The target is UPF0235 protein KKG35_11820 from bacteria, possibly just one domain of it, and the binder is a nanobody of 117 residues. All structures and outcomes here are computed rather than measured, so every statement about binding is a prediction drawn from a modelled interface.

Target sequence: MPYLSAGGDNAVLLEIYVQPKSSKNRVCGIHNRMLKIAITAPPVDGKANSQITAFLAKLFRVPKSAVTLVSGLQGRTKKVSVSGINLEQARAVLSTIL

Starting design: QVQLAESGGGLVQPGGSLRLSCSASGGDFRSYVFGWYRQAPGKQRELVASIVDVGKTYTNYADSVKGRFTISRDNVEKRVYLEMNNLKPEDTAVYYCNALYQSDEYWGQGTQVTVSS

Residues are numbered sequentially along each chain, not by an antibody scheme. In the starting design, the target's Arg61 takes hydrogen bonds from the binder's Val33 backbone in CDR1, Tyr37 in the framework and Asn98 in CDR3, with framework Leu47 alongside. CDR2 lays Val52, Val54 and Tyr58 along the target helix bearing Glu88, Ala92, Val93 and Ser95. CDR3 covers the target's Phe55, Lys58, Leu59 and Ile97, reaches its strand at Arg26 and Val27, and forms salt bridges with its Lys24 and Lys58.

Each new design applies changes to the incumbent, the best binder so far, and is compared with it. A change is carried forward only if its design becomes the incumbent.

What does Leu100Pro do in CDR3?

Result: It is predicted to be very harmful. Leucine rests against the target's Lys58, Leu59 and Arg61, whereas the proline design cannot be placed reliably. Proline has less reach and constrains the backbone, so it probably both removes packing and distorts the loop.

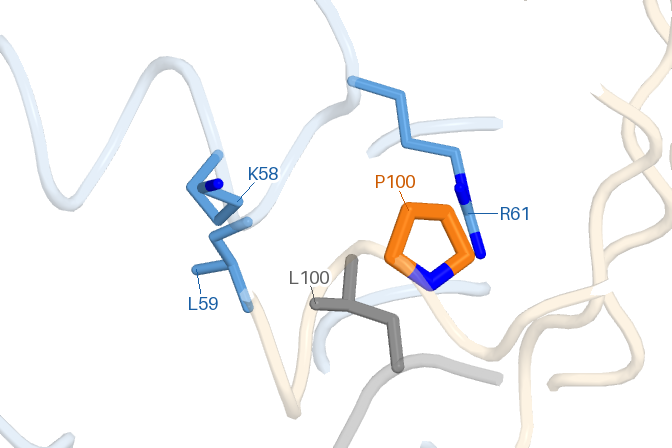
Leu100Pro laid onto the earlier pose, with the old side chain gray, the new one orange and the target's Lys58, Leu59 and Arg61 blue. Only one of the repeated predictions is pictured each time, with dashes for its possible hydrogen bonds; some don't hold up in repeat predictions, and the text doesn't count them.

How does Gln102Trp fare, further along the loop?

Result: Predicted affinity is far lower. Glutamine fits against the target's Arg26, Val27 and Ile97 and hydrogen bonds to the Val27 backbone. With tryptophan, the binder's position becomes uncertain. A rigid double ring is probably ill suited to a spot occupied by a slim amide.

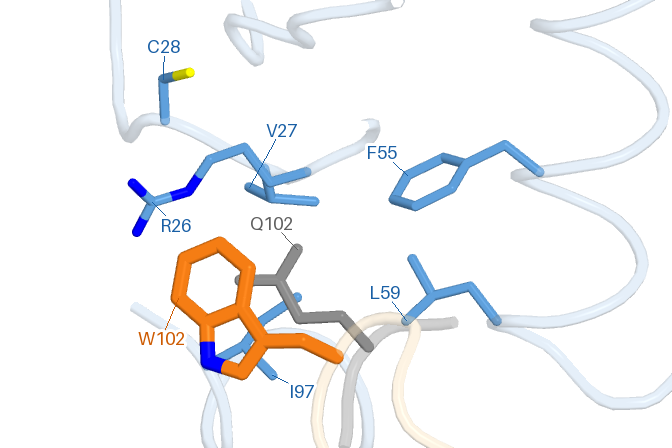
Gln102Trp with the target's Arg26, Val27, Phe55 and Ile97.

What about Phe34Tyr + Tyr101Trp, in CDR1 and CDR3?

Result: The modelled interface improves, and this design becomes the incumbent. Either ring at 34 only grazes the target's Arg61, and neither residue at 101 holds a consistent contact. The contacts do not explain the gain, and neither change can be credited alone.

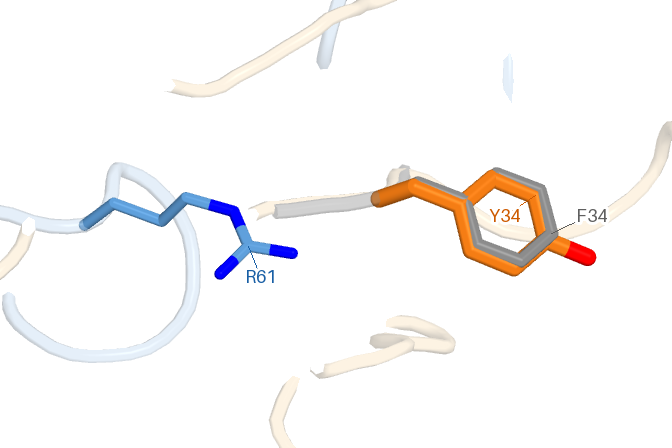
Phe34Tyr beside the target's Arg61.

What follows from Tyr34Gln + Ser50Asp, in CDR1 and CDR2?

Result: The modelled interface deteriorates sharply. Ser50 only brushes the target's Arg61, while Asp50 forms a salt bridge with it, and the binder's Val33 also moves against it. Position 34 stays marginal. Losing the ring or partly burying a charge may cost more than the bridge returns.

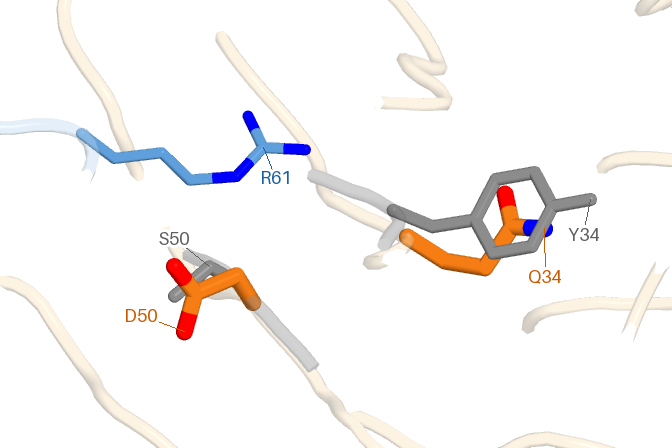
Ser50Asp and Tyr34Gln around the target's Arg61.

How do Tyr58Phe + Asp104Asn, conservative changes in CDR2 and CDR3, compare?

Result: Together they are predicted to be very harmful. Phenylalanine lies against the target's Glu88 and Ala92 just as tyrosine does. Asp104 has no persistent contact in this incumbent, its starting bridge to the target's Lys24 having lapsed, and Asn104 has none either. A hydroxyl and a negative charge are gone, but the contacts do not show which matters.

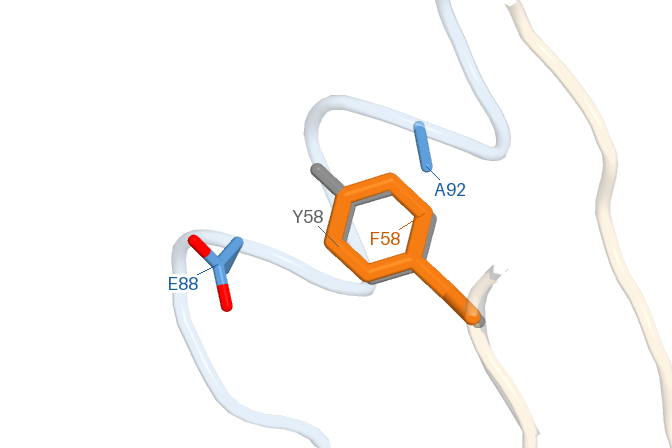
Tyr58Phe against the target's Glu88 and Ala92.

What does Tyr34His do by itself?

Result: Predicted affinity falls a long way. Both residues sit at the fringe of the target's Arg61, and the binder's Val33 gains contact with that arginine. Since no contact is lost, the effect may be indirect: a larger, less polar ring may support CDR1 better.

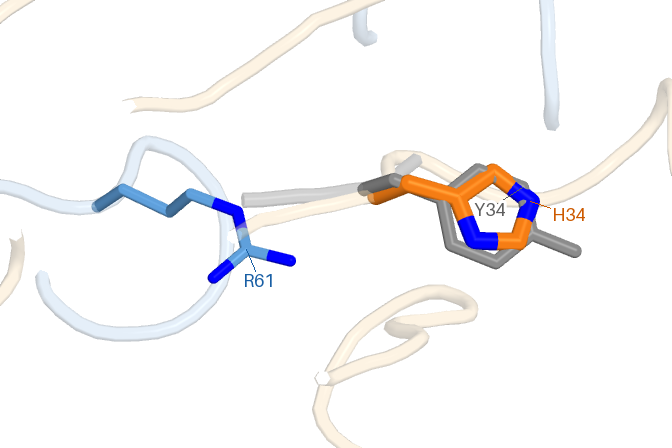
Tyr34His near the target's Arg61.

How does Tyr58Lys fare in CDR2?

Result: It is predicted to be strongly harmful. Lysine still lies against the target's Glu88 and Ala92, but forms no salt bridge. The binder's Thr59 loses its backbone hydrogen bond to the target's Gln89, which Asn60 takes up instead, and Val54 gains contact with the target's Thr96. A flexible chain apparently seats CDR2 differently from the tyrosine ring.

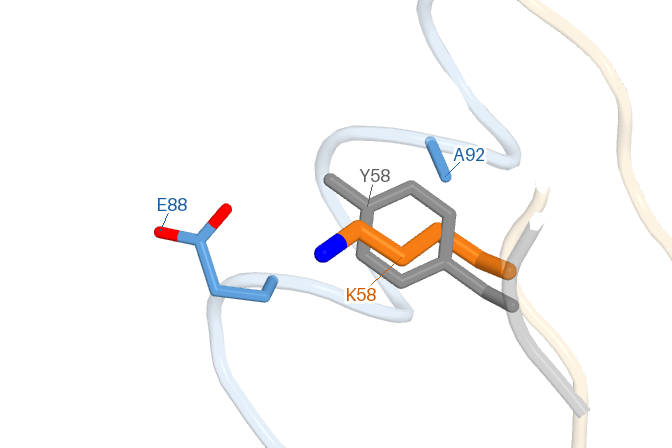
Tyr58Lys with the target's Glu88 and Ala92.

What happens with Val52Gly + Lys56Ser, both in CDR2?

Result: The modelled interface deteriorates badly, and no dependable pose emerges. In the incumbent, Val52 covers the target's Ala92 and Lys56 just reaches its Glu88. Glycine removes a hydrophobic side chain and serine a positive charge near an acid, so either could contribute.

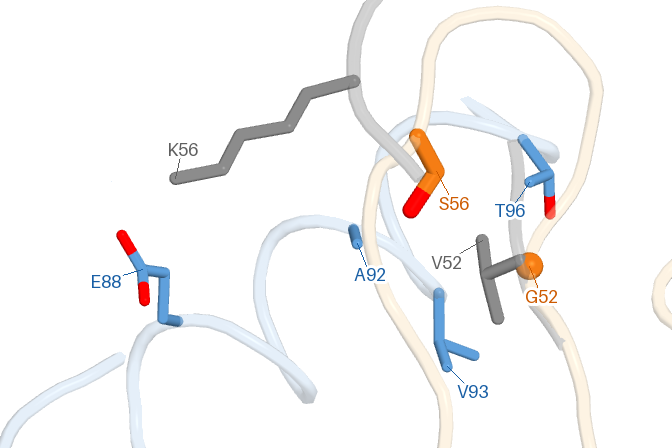
Lys56Ser and Val52Gly laid onto the earlier pose, with the target's Glu88, Ala92, Val93 and Thr96.

What about Asn98Asp + Gln102Trp in CDR3?

Result: Predicted affinity is much lower, with the binder's placement unresolved. The changes replace the amides that hydrogen bond to the target's Arg61 and Val27 backbone. Tryptophan alone already gives such an outcome, so this shows only that an acid at 98 does not rescue it.

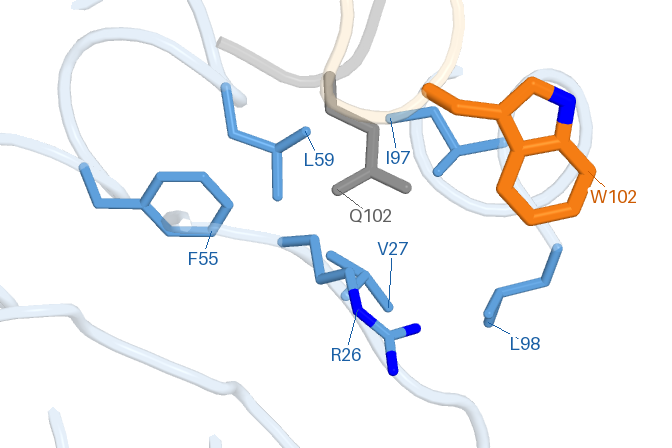
Gln102Trp with the target's Arg26, Val27, Leu59 and Ile97.

How does Tyr58Arg + Gln102Asp turn out, across CDR2 and CDR3?

Result: The pair is predicted to be very harmful and yields no trustworthy pose. Arginine replaces the ring lying on the target's Glu88 and Ala92. Aspartate lacks the amide NH that probably lets glutamine bond to the target's Val27 backbone. Either loss could be responsible.

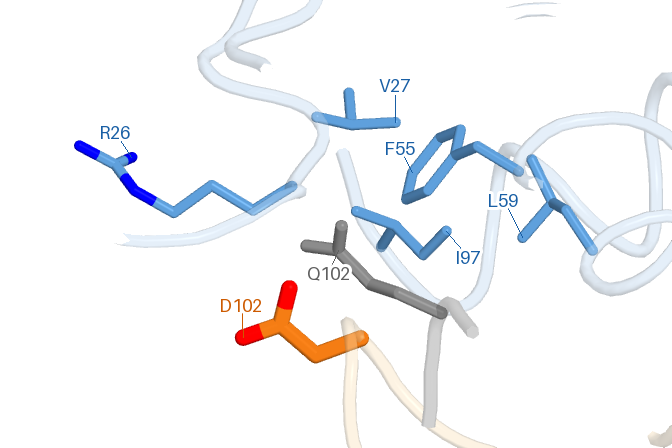
Gln102Asp laid onto the earlier pose, with the target's Arg26, Val27 and Ile97.

What does Val52Arg + Val54Ile do to CDR2?

Result: The modelled interface deteriorates greatly, leaving the pose in doubt. Both valines sit against the target's Ala92. That small nonpolar patch plausibly suits compact side chains better than a long charged one, although isoleucine's share cannot be separated.

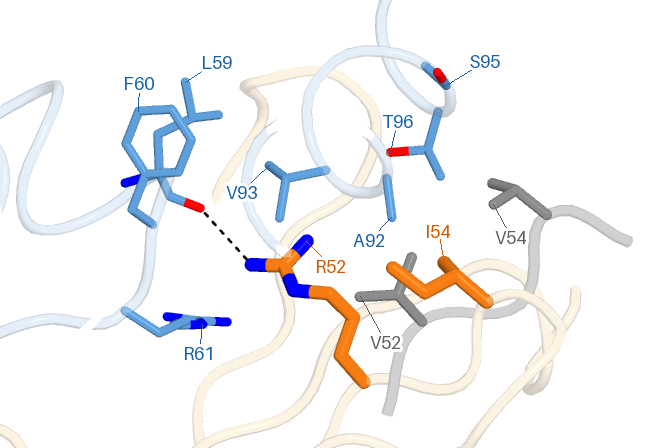
Val52Arg and Val54Ile by the target's Ala92, Val93, Ser95 and Thr96.

What comes of Val33Asp + Ala99Gly, in CDR1 and CDR3?

Result: Predicted affinity drops steeply, and the binder finds no settled position. In the incumbent, Val33 bonds through its backbone to the target's Arg61 and leans on its Thr96, while Ala99 skims Arg61. Aspartate may be costly to bury here, or glycine may loosen CDR3.

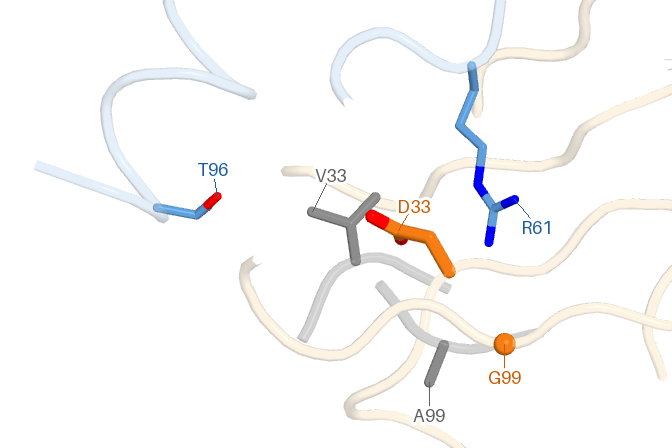
Val33Asp and Ala99Gly with the target's Arg61 and Thr96.

And Tyr34Arg + Leu100Gln, in the same loops?

Result: They are predicted to be severely harmful, and the complex cannot be modelled with confidence. Tyr34 lies at the edge of the target's Arg61, and Leu100 rests on its Lys58 and Arg61. The changes bring like charges together and replace a nonpolar contact with a polar side chain, and either may be unfavorable.

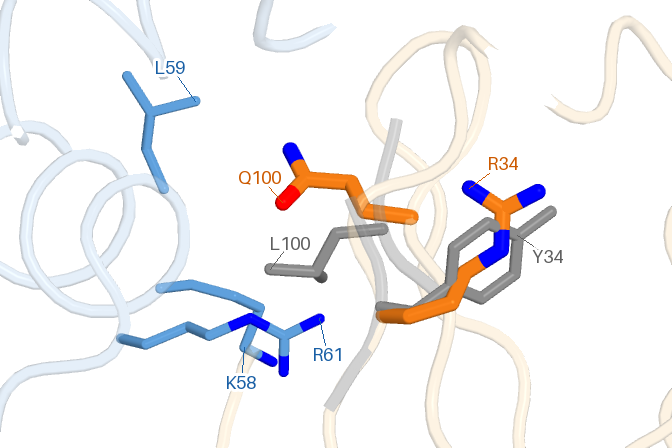
Leu100Gln and Tyr34Arg laid onto the earlier pose, with the target's Lys58, Leu59 and Arg61.

What does Val33Asn do by itself in CDR1?

Result: It is predicted to be helpful, giving a new incumbent. Asparagine keeps the backbone hydrogen bond to the target's Arg61. It gives up valine's contact with the target's Thr96, which the binder's Val54 now touches. A neutral amide may suit these polar surroundings better than valine, without aspartate's charge.

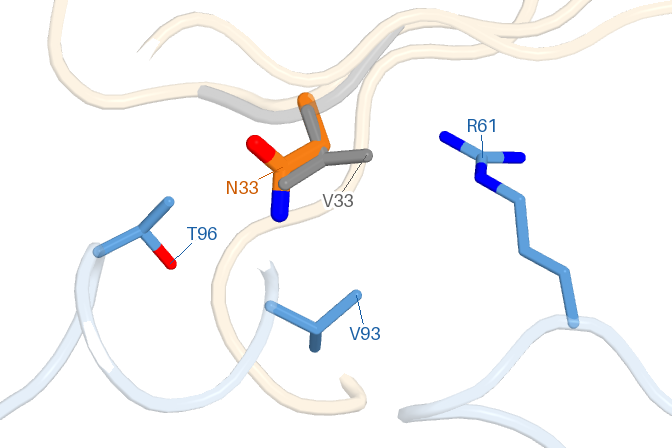
Val33Asn among the target's Arg61, Val93 and Thr96.

How does Tyr34His + Asp104Ser fare, in CDR1 and CDR3?

Result: Predicted affinity is far lower. In this incumbent Asp104 again forms a salt bridge with the target's Lys24, and serine loses it. Position 34 remains marginal, and the binder's Trp101 gains a hydrogen bond to the target's Thr96 backbone. Histidine alone is already costly in the earlier design, so the lost bridge need not be the cause.

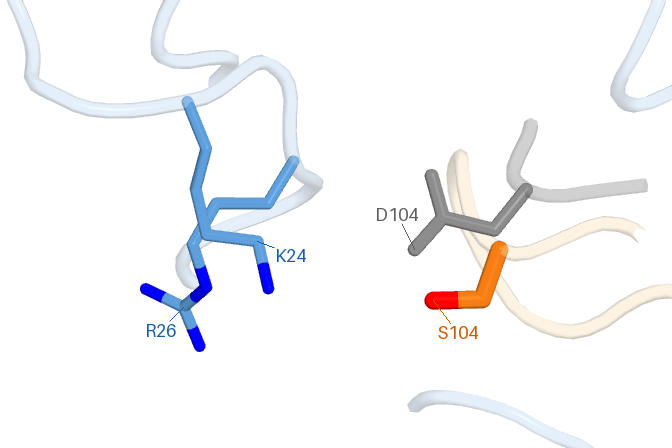
Asp104Ser near the target's Lys24 and Arg26.

What about the CDR3 neighbors Gln102Asn + Ser103Asp?

Result: The modelled interface improves, and this design takes over as incumbent. Asparagine keeps the hydrogen bond to the target's Val27 backbone and the contacts with its Arg26, Val27 and Ile97, though not Phe55. Position 103 leaves the target's Phe55 and Lys58, as aspartate lies against its Arg26 and takes over the Lys24 salt bridge from Asp104.

The binder's Trp101 now rests on the target's Thr96 and bonds to its backbone, while Val54 withdraws from the target's Ser95 and Thr96. An acid beside two basic residues is a plausible benefit, but neither change is tested alone.

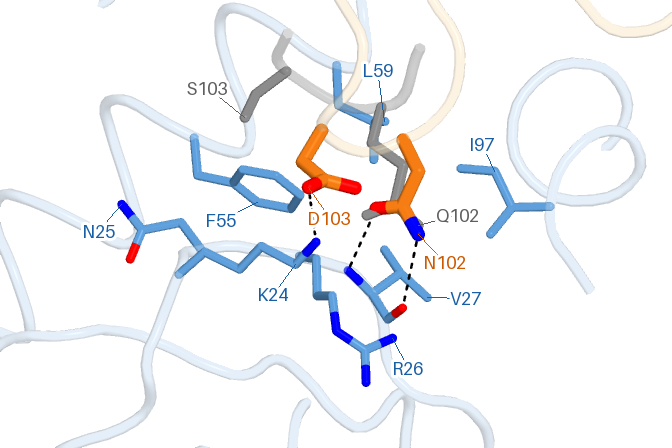
Gln102Asn and Ser103Asp with the target's Lys24, Arg26, Val27 and Ile97.

What follows from Tyr34Gln + Trp101Gln, in CDR1 and CDR3?

Result: Predicted affinity is lower. Trp101 covers the target's Thr96 and Ile97 and bonds to the Thr96 backbone, whereas glutamine hardly reaches either. Position 34 still only grazes the target's Arg61. The lost tryptophan contacts could explain the decline, but so could the missing ring at 34.

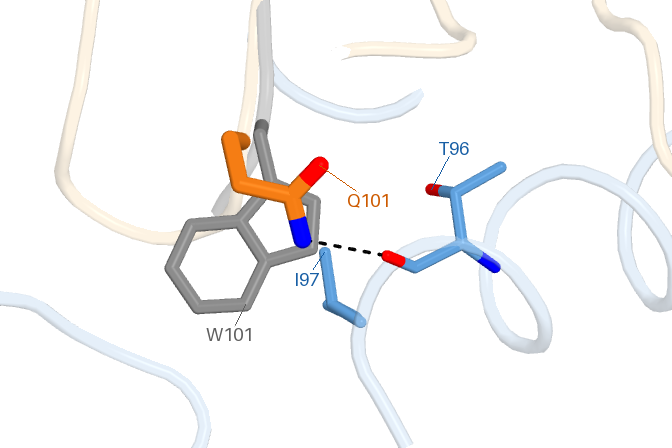
Trp101Gln beside the target's Thr96 and Ile97.

What happens with Gly35Lys + Val54Ser, in CDR1 and CDR2?

Result: The modelled interface deteriorates heavily, with no reliable pose. Gly35 lies just within reach of the target's Arg61, where lysine could bring crowding and repulsion. Serine removes the valine that covers the target's Ala92. Their effects cannot be separated.

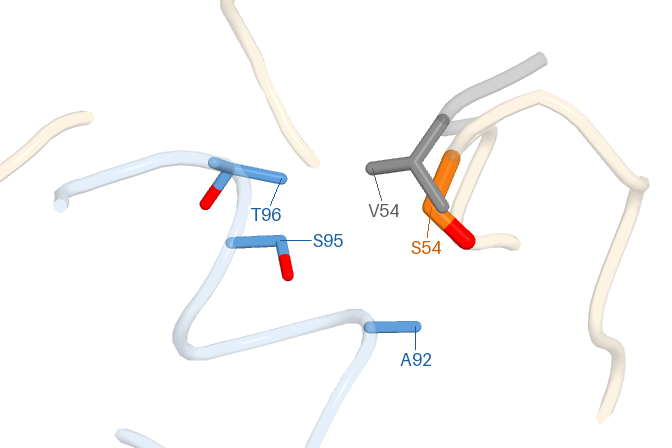
Val54Ser laid onto the earlier pose, with the target's Ala92, Ser95 and Thr96.

The best design overall carries Val33Asn + Phe34Tyr + Tyr101Trp + Gln102Asn + Ser103Asp. Its predicted affinity is far higher than the starting design's, and its interface is modelled with confidence. Here Asn33 bonds to the target's Arg61 through its side chain as well as its backbone.

Final design: QVQLAESGGGLVQPGGSLRLSCSASGGDFRSYNYGWYRQAPGKQRELVASIVDVGKTYTNYADSVKGRFTISRDNVEKRVYLEMNNLKPEDTAVYYCNALWNDDEYWGQGTQVTVSS

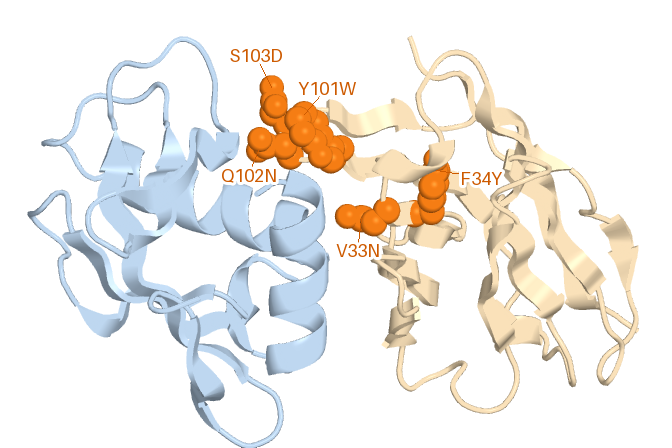
The final complex, with the target pale blue, the binder pale orange and side chains that differ from the start as orange spheres.

Around the target's Arg61, the predictions favor neutral hydrogen bonding partners, the binder's Asn33, Tyr37 and Asn98, with leucines at 47 and 100 for packing. Along the target helix bearing Ala92, they favor compact valines at 52 and 54 and tyrosine at 58. Tyrosine is also favored at 34, despite little direct contact.

In CDR3, the predictions favor tryptophan at 101 over the target's Thr96 and Ile97, a slim amide at 102 for its Val27 backbone, and acids at 103 and 105 facing its Lys24 and Lys58. They disfavor proline at 100, tryptophan at 102, histidine at 34 and lysine at 58, each tested alone. Designs that add charge close to the target's Arg61 or alter the CDR2 valines also fare poorly, though always with another change alongside.